# Fitting a nanobody to the loops of a DUF192 protein

The site on this DUF192 domain-containing protein from Actinomycetes posed a mixed chemical problem. It consisted mostly of loops, with hydrophobic side chains and accessible backbone groups lying among arginines. A binder had to cover the greasy patches without leaving their polar neighbours buried and unpaired.

Target sequence: MARWENGAGVLYGAEGGIPLEIAASYRARARGLLGRDGIDGALLLTPASGVHTFRMRFAIDVAYLSRDLTVLAVRTMRPGRLGLPRLRARHVLETEAGAMARWGVRPGLRLGVEVSG

Starting nanobody (VHH): QVQLVESGGGLVQAGGSLRLSCAASGFTISNYLMAWFRRAPGKEREFVAAIFVGSGDTYYADSVKGRFTISRDHAKNTVSLQMNSLRPEDTAVYYCAAFRNIPLSRVFLEIPSYWGQGTRVTVSA

Modelled complex:
Amino acid sequence: MARWENGAGVLYGAEGGIPLEIAASYRARARGLLGRDGIDGALLLTPASGVHTFRMRFAIDVAYLSRDLTVLAVRTMRPGRLGLPRLRARHVLETEAGAMARWGVRPGLRLGVEVSG
Amino acid sequence: QVQLVESGGGLVQAGGSLRLSCAASGFTISNYLMAWFRRAPGKEREFVAAIFVGSGDTYYADSVKGRFTISRDHAKNTVSLQMNSLRPEDTAVYYCAAFRNIPLSRVFLEIPSYWGQGTRVTVSA
């Protein structure tokens, strides 16, 4: 099992072929989507068990994922909010608000990640 | 050994005030994000207010802005929530929580969330 590294990839399982950014280093996870006005695909934060949206500029959807990338919960978070961390979460997936519903990302779904290069 | 103990809940009429307190023992709050959450019957816990104890920066849910004030006391190792202009919709069990490593990070790693047992606030019409 390779460790996760910063990079790009594709998210599978709900809708095929969602563009994915991967934030695995402490610095990349600490920043997340700060400084942005949106995201077209998804950001995977790993490892992570919870997030906050203080200083973010747009609302996001947040999926909490188990070690095997199964969706434990999905929440929409406006800026300036503190999300509850989840004991079983090992990854957090972030998208623009509304995108997880559109893509069918819901509790119980197992996602897949294909890492680019 | 780690403990958060909330106090100050009770019954109050709409328009009244209460001050909740959260005393921490077993750790020093100075490098923590301290937060209040609440749970009304049949609902999930919701965010109320947070303070980065080190910097003093505060954040509030929209429903409580202007009415609630979170504050810290380094010497007593406590945070407090001053709740003014209370409404029946504020009726809930209020929980204190501590989250470490927050000031520089958007994510919680394998960070223990410390939670208190809760203090009940009932606001009658």
């Amino acid at each position: 099992m390779a460790r996760w590294e910063n990079g790009a990839g594709v998210l599978y399982g709900a809708e095929g072929g969602i563009p994915l950014e991967i934030a695995a280093s402490y610095r990349a996870r600490a920043r997340g989507l700060l400084g942005r006005d949106g995201i077209d695909g998804a950001l995977l934060l790993t490892p992570a068990s919870g997030v906050h949206t203080f200083r973010m500029r747009f609302a996001i959807d947040v999926a909490y994922l188990s070690r095997d990338l199964t969706v434990l919960a999905v929440r929409t978070m406006r800026p300036g909010r503190l999300g509850l961390p989840r004991l079983r979460a090992r990854h957090v997936l972030e998208t623009e608000a509304g995108a997880m519903a559109r893509w069918g990302v819901r509790p119980g779904l197992r996602l897949g990640v294909e890492v680019s290069g | 050994q780690v403990q958060l103990v909330e106090s100050g809940g009770g019954l109050v009429q709409a328009g009244g005030s209460l001050r909740l307190s959260c005393a921490a023992s077993g750790f020093t709050i100075s490098n923590y994000l301290m937060a209040w959450f609440r749970r009304a019957p049949g609902k999930e816990r919701e965010f109320v207010a947070a303070i980065f104890v080190g910097s003093g920066d505060t954040y509030y849910a929209d429903s409580v802005k202007g009415r609630f004030t979170i504050s810290r006391d380094h010497a007593k190792n406590t945070v407090s929530l001053q709740m003014n202009s209370l409404r029946p919709e504020d009726t809930a069990v209020y929980y204190c929580a501590a989250f470490r490593n927050i000031p520089l990070s958007r994510v919680f790693l394998e960070i223990p969330s410390y939670w208190g047992q809760g203090t009940r606030v009932t606001v009658s019409a």

All structures and effects on binding described here were computed, not measured. Numbering runs sequentially along each chain rather than by an antibody scheme.

In the starting model, the binder's CDR3 ran along target residues Ser49 to His52, while CDR1, CDR2 and the framework covered target Phe54, Leu82 and Leu84. Each round was built on, and compared with, the best design so far, called the reference.

## 1. Leu33Trp

Leu33Trp in CDR1 reduced predicted binding. The leucine had rested against target Phe54 and Leu82, and the variant could not be placed reliably. An indole may have been too large for that space.

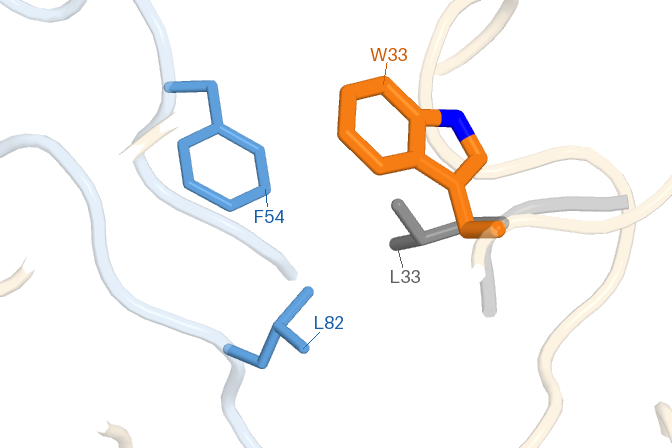
Leu33Trp near target Phe54 and Leu82, with the old side chain gray, the new one orange and target residues blue. Here and below, any dashes link polar atoms that lie close in one sampled model; some don't hold up in repeat predictions, and the text doesn't count them.

## 2. Tyr59Ile and Arg106Phe

With Tyr59Ile and Arg106Phe, the nanobody was predicted to bind far worse. Tyr59 in CDR2 had covered target Phe54. Arg106 in CDR3 had formed a salt bridge with target Glu94, lain against Arg31, Leu34 and Met56, and hydrogen-bonded to the backbone of Ala30 and His52.

No dependable pose emerged. Phenylalanine lacks arginine's charge and side-chain hydrogen bonds, which made it the likelier culprit, although the changes were not separated.

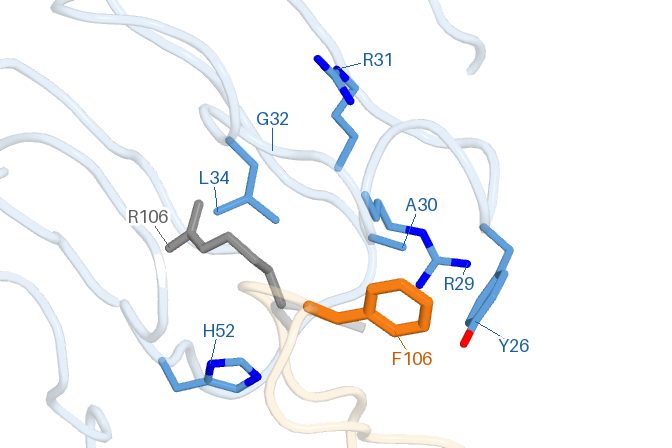
Arg106Phe among target residues including Ala30, Arg31, Leu34 and His52.

## 3. Ser105Phe and Phe108Asp

Ser105Phe with Phe108Asp left predicted binding about the same, and neither was kept. Phe105 preserved the serine's contacts with target Ala30 and His52 and also reached Tyr26. Phe108 had bonded to the backbone of target Ser49 and Gly50 and nestled against Gly50, Val51, Leu82 and Pro85; Asp108 traded all this for a salt bridge to target Arg29. Binder Arg106 also lost its backbone pairing. The gains may have offset the losses.

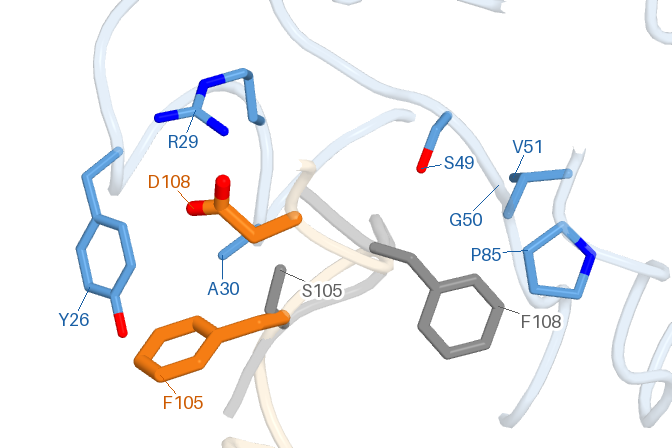
Ser105Phe and Phe108Asp with target Tyr26, Arg29, Ala30, Ser49 to Val51, and Pro85.

## 4. Phe99Ile

Phe99Ile made no clear difference to modelled binding, so the reference stayed. The ring had touched target Leu82 and Pro85, whereas isoleucine found no lasting partner, and binder Leu33 slipped off target Phe54. The ring's packing therefore seemed dispensable.

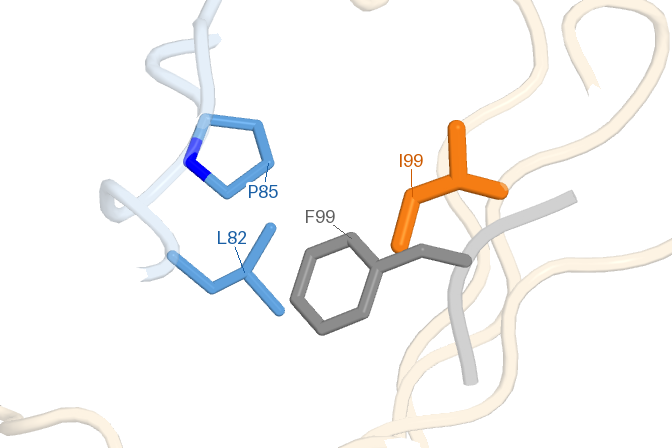
Phe99Ile beside target Leu82 and Pro85.

## 5. Ser105Arg and Phe108Lys

Ser105Arg and Phe108Lys together were expected to hurt binding badly. The original residues had held target Ala30, His52 and the patch around Val51, and the variant had no trustworthy placement. Added positive charge near target Arg29 could have been repulsive, compounding the loss of the ring.

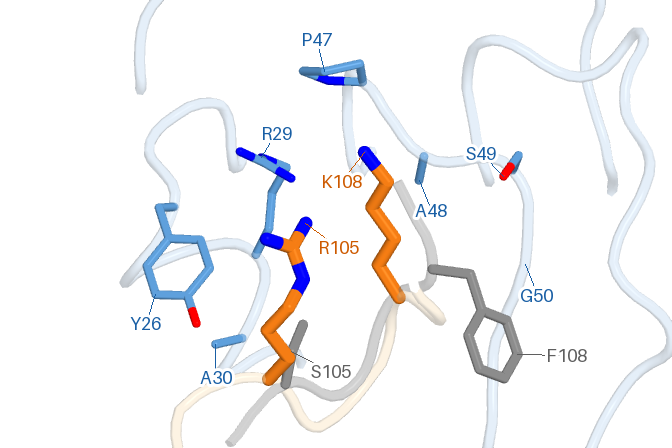
Ser105Arg and Phe108Lys with target Tyr26, Arg29, Ala30 and Pro47 to Gly50.

## 6. Ala50Met and Val107Met

Combining Ala50Met and Val107Met made the design less likely to bind, by the model. Ala50 in CDR2 had only grazed target Phe54, while Val107 had fitted against target Arg29, Leu45 and Ala48. Either methionine might have crowded its surroundings, but the pose was too uncertain to tell.

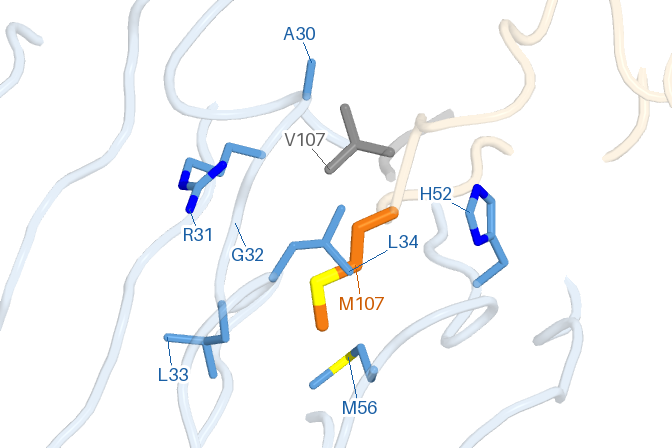
Val107Met, with the variant laid onto the earlier design's pose, near target Ala30 to Leu34, His52 and Met56.

## 7. Ala50Val

After Ala50Val alone, predicted binding was essentially unchanged, and alanine was retained. Valine made fuller contact with target Phe54, but binder Leu33 came away from target Phe54 and Leu82, and binder Asp57 lost its salt bridge to target Arg55. The extra bulk apparently just redistributed the contacts.

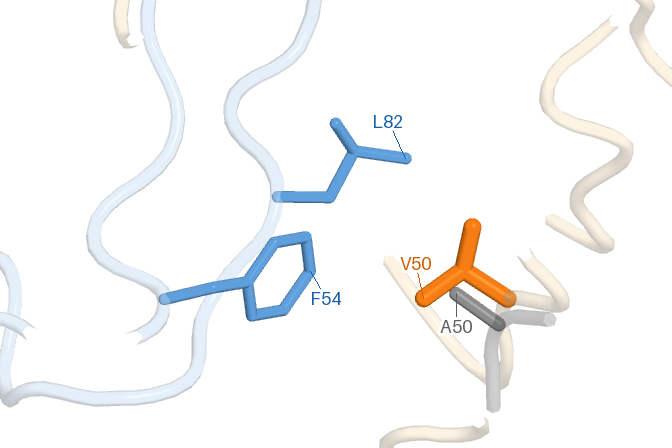
Ala50Val beside target Phe54 and Leu82.

## 8. Ala50Ser and Phe52Arg

With Ala50Ser and Phe52Arg, the modelled interface deteriorated. Binder Phe52 had leaned on target Phe54, with Ala50 at the fringe, and no convincing pose replaced that arrangement. More polar side chains probably made a poorer cover for the target's ring.

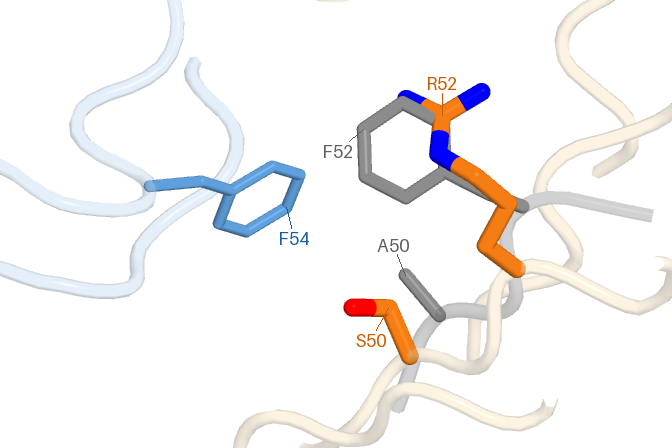
Ala50Ser and Phe52Arg around target Phe54.

## 9. Tyr59Trp and Phe108Glu

The variant carrying Tyr59Trp and Phe108Glu was predicted to bind worse. The old rings had contacted target Phe54 and the Val51 patch, respectively; the new contacts could not be assigned. Since an acid at binder position 108 had been tolerated in round 3, charge alone was an unlikely explanation. The tryptophan, glutamate's length or the absence of Phe105 could each have mattered.

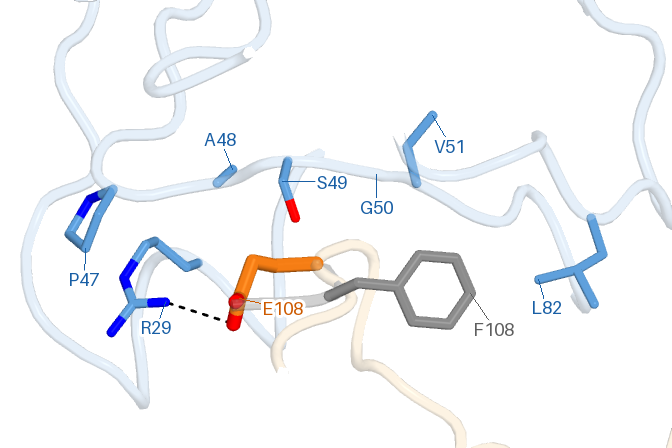
Phe108Glu with target Arg29, Pro47 to Val51, and Leu82.

## 10. Leu104Asp

Leu104Asp was expected neither to help nor to hurt, leaving the starting design as the reference. Leucine had brushed target Tyr26 and Ala30, and aspartate brushed only Ala30. Binder Phe108 gained contact with target His52, while framework Phe37 lost target Leu84. Position 104 seemed not to need a hydrophobic residue.

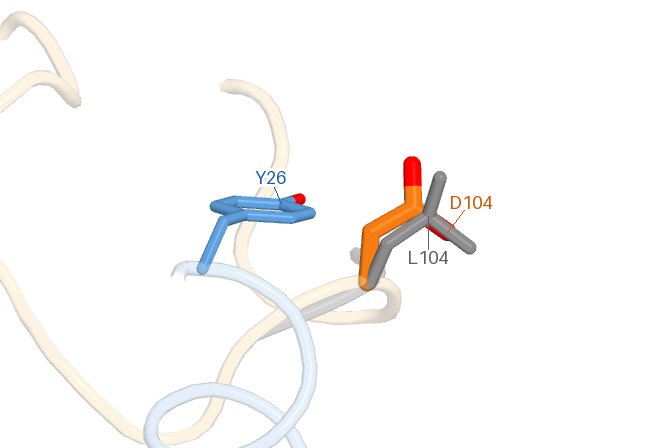
Leu104Asp near target Tyr26.

## 11. Leu104Gln and Pro112Leu

Leu104Gln with Pro112Leu improved predicted binding, and both entered the reference. Gln104 lay at the edge of target Ala30, Leu34 and Arg55, while position 112 made no persistent contact before or after. Elsewhere, binder Ala50, Leu109 and Glu110 gained packing against target Phe54, Ala48 and Leu87, respectively, although Phe108 lost a hydrogen bond to target Ser49. CDR3 may have settled differently, but neither change could be credited alone.

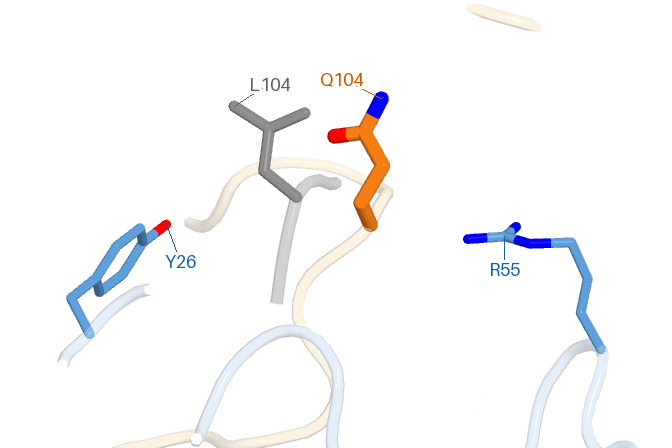
Leu104Gln with target Tyr26 and Arg55.

## 12. Phe108Ala

Phe108Ala sharply reduced predicted binding. In the new reference, Phe108 had paired with the backbone of target Ser49 and Gly50 and sat against Gly50, Val51, His52 and Leu82. Alanine held none of these contacts. Binder Arg106 also lost its backbone pairing with target His52 and its packing against Leu34 and Met56, suggesting that the ring had steadied this whole stretch of CDR3.

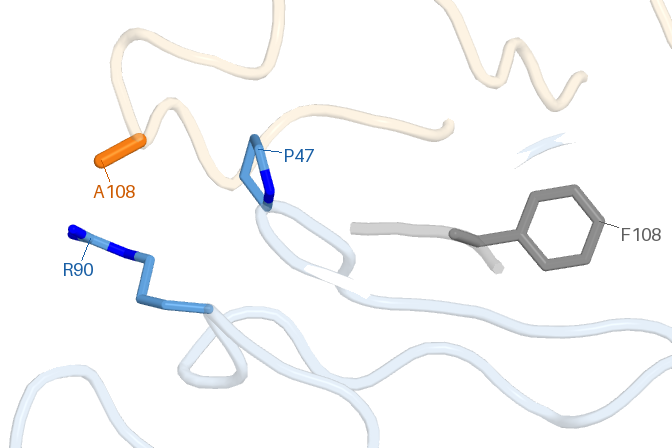
Phe108Ala, with the old binder laid onto the new pose, near target Pro47 and Arg90.

## 13. Leu33Ile

Leu33Ile made binding less likely, by the model, and was dropped. Leucine had bridged target Phe54 and Leu82, whereas isoleucine merely skimmed target His52. Taken with the tryptophan result, this suggested that shape mattered here beyond hydrophobicity.

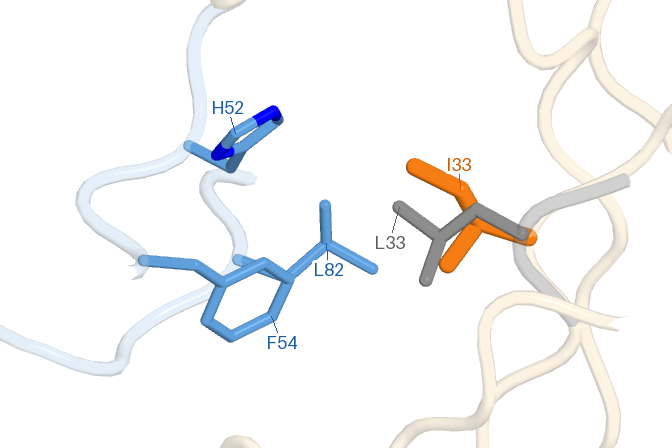
Leu33Ile with target His52, Phe54 and Leu82.

## 14. Glu110Val and Ile111Glu

With Glu110Val and Ile111Glu, the modelled interface improved, and the pair was carried forward. Val110 kept the backbone hydrogen bond to target Ser49 and the contact with Leu87, and added packing against Ser49. Neither residue at binder position 111 engaged the target steadily. The pair plausibly put a compact hydrophobic group against the target and moved the charge toward solvent, though their separate contributions were unknown.

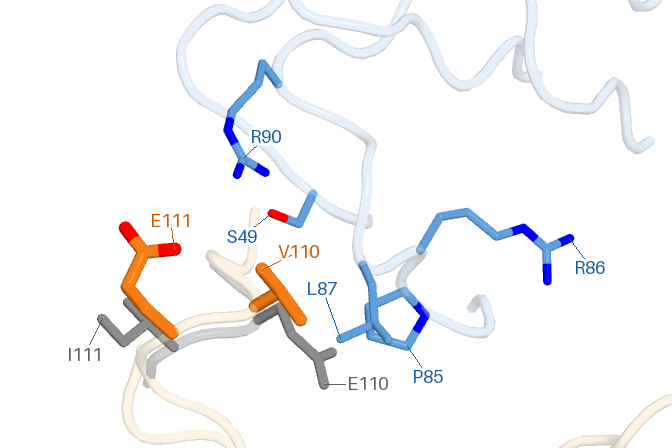
Glu110Val and Ile111Glu with target Ser49, Pro85 to Leu87, and Arg90.

## 15. Pro103Gly

Pro103Gly was expected to help binding and was kept. Neither proline nor glycine held a stable target contact, but neighbouring Gln104 gained a backbone hydrogen bond to target His52. Glycine's freedom may have permitted a loop conformation that proline had restricted.

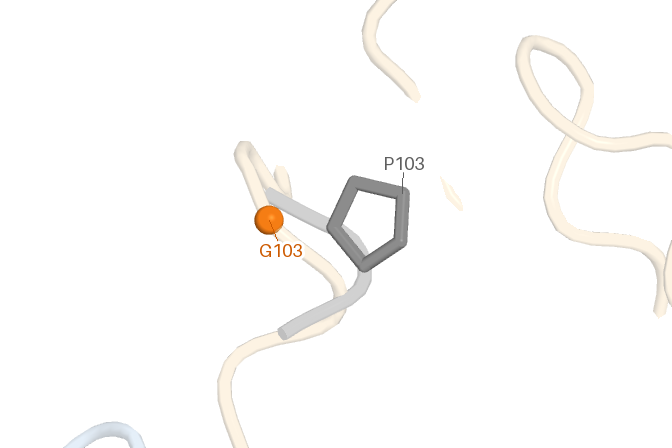
Pro103Gly, with the old binder laid onto the new pose and no target residue close enough to draw.

## The final design and what the target wants

The best design carried Pro103Gly, Leu104Gln, Glu110Val, Ile111Glu and Pro112Leu, all in CDR3, and was predicted to bind far better than the start.

Final sequence: QVQLVESGGGLVQAGGSLRLSCAASGFTISNYLMAWFRRAPGKEREFVAAIFVGSGDTYYADSVKGRFTISRDHAKNTVSLQMNSLRPEDTAVYYCAAFRNIGQSRVFLVELSYWGQGTRVTVSA

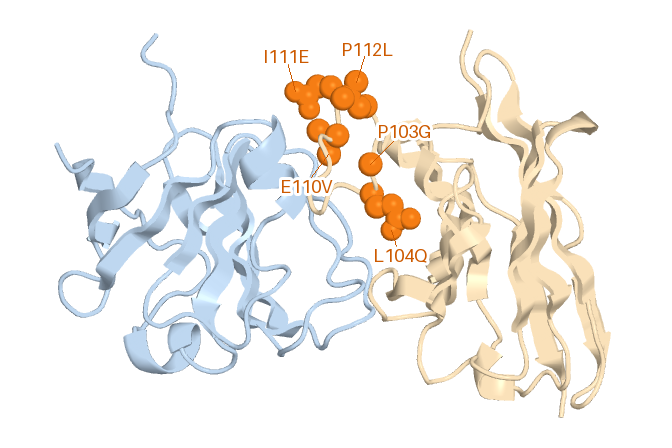
The final complex, with the target pale blue, the binder pale orange and side chains that differ from the start as orange spheres.

The predictions favored a CDR3 that paired its backbone with target Ala30, Ser49, Gly50 and His52. At its centre, Arg106 reached target Glu94, a compact Val107 met target Leu45 and Ala48, and aromatic Phe108 covered target Val51 and Leu82. On the flanks, they favored glycine at 103 and, as pairs, Gln104 with Leu112 and Val110 with Glu111.

Around target Phe54, the preferred surface was hydrophobic and closely fitted: binder Leu33, a small residue at 50, and aromatic Phe52 and Tyr59. The framework, never varied, covered target Leu82 and Leu84 and offered Glu44 and Asp62 to target arginines.

The predictions argued most directly against reshaping binder Leu33 or trimming Phe108 to alanine. On the weaker evidence of paired changes, they also disfavored replacing Arg106, adding positive charge at 105 and 108, placing methionines at 50 and 107, and making the cover over target Phe54 more polar.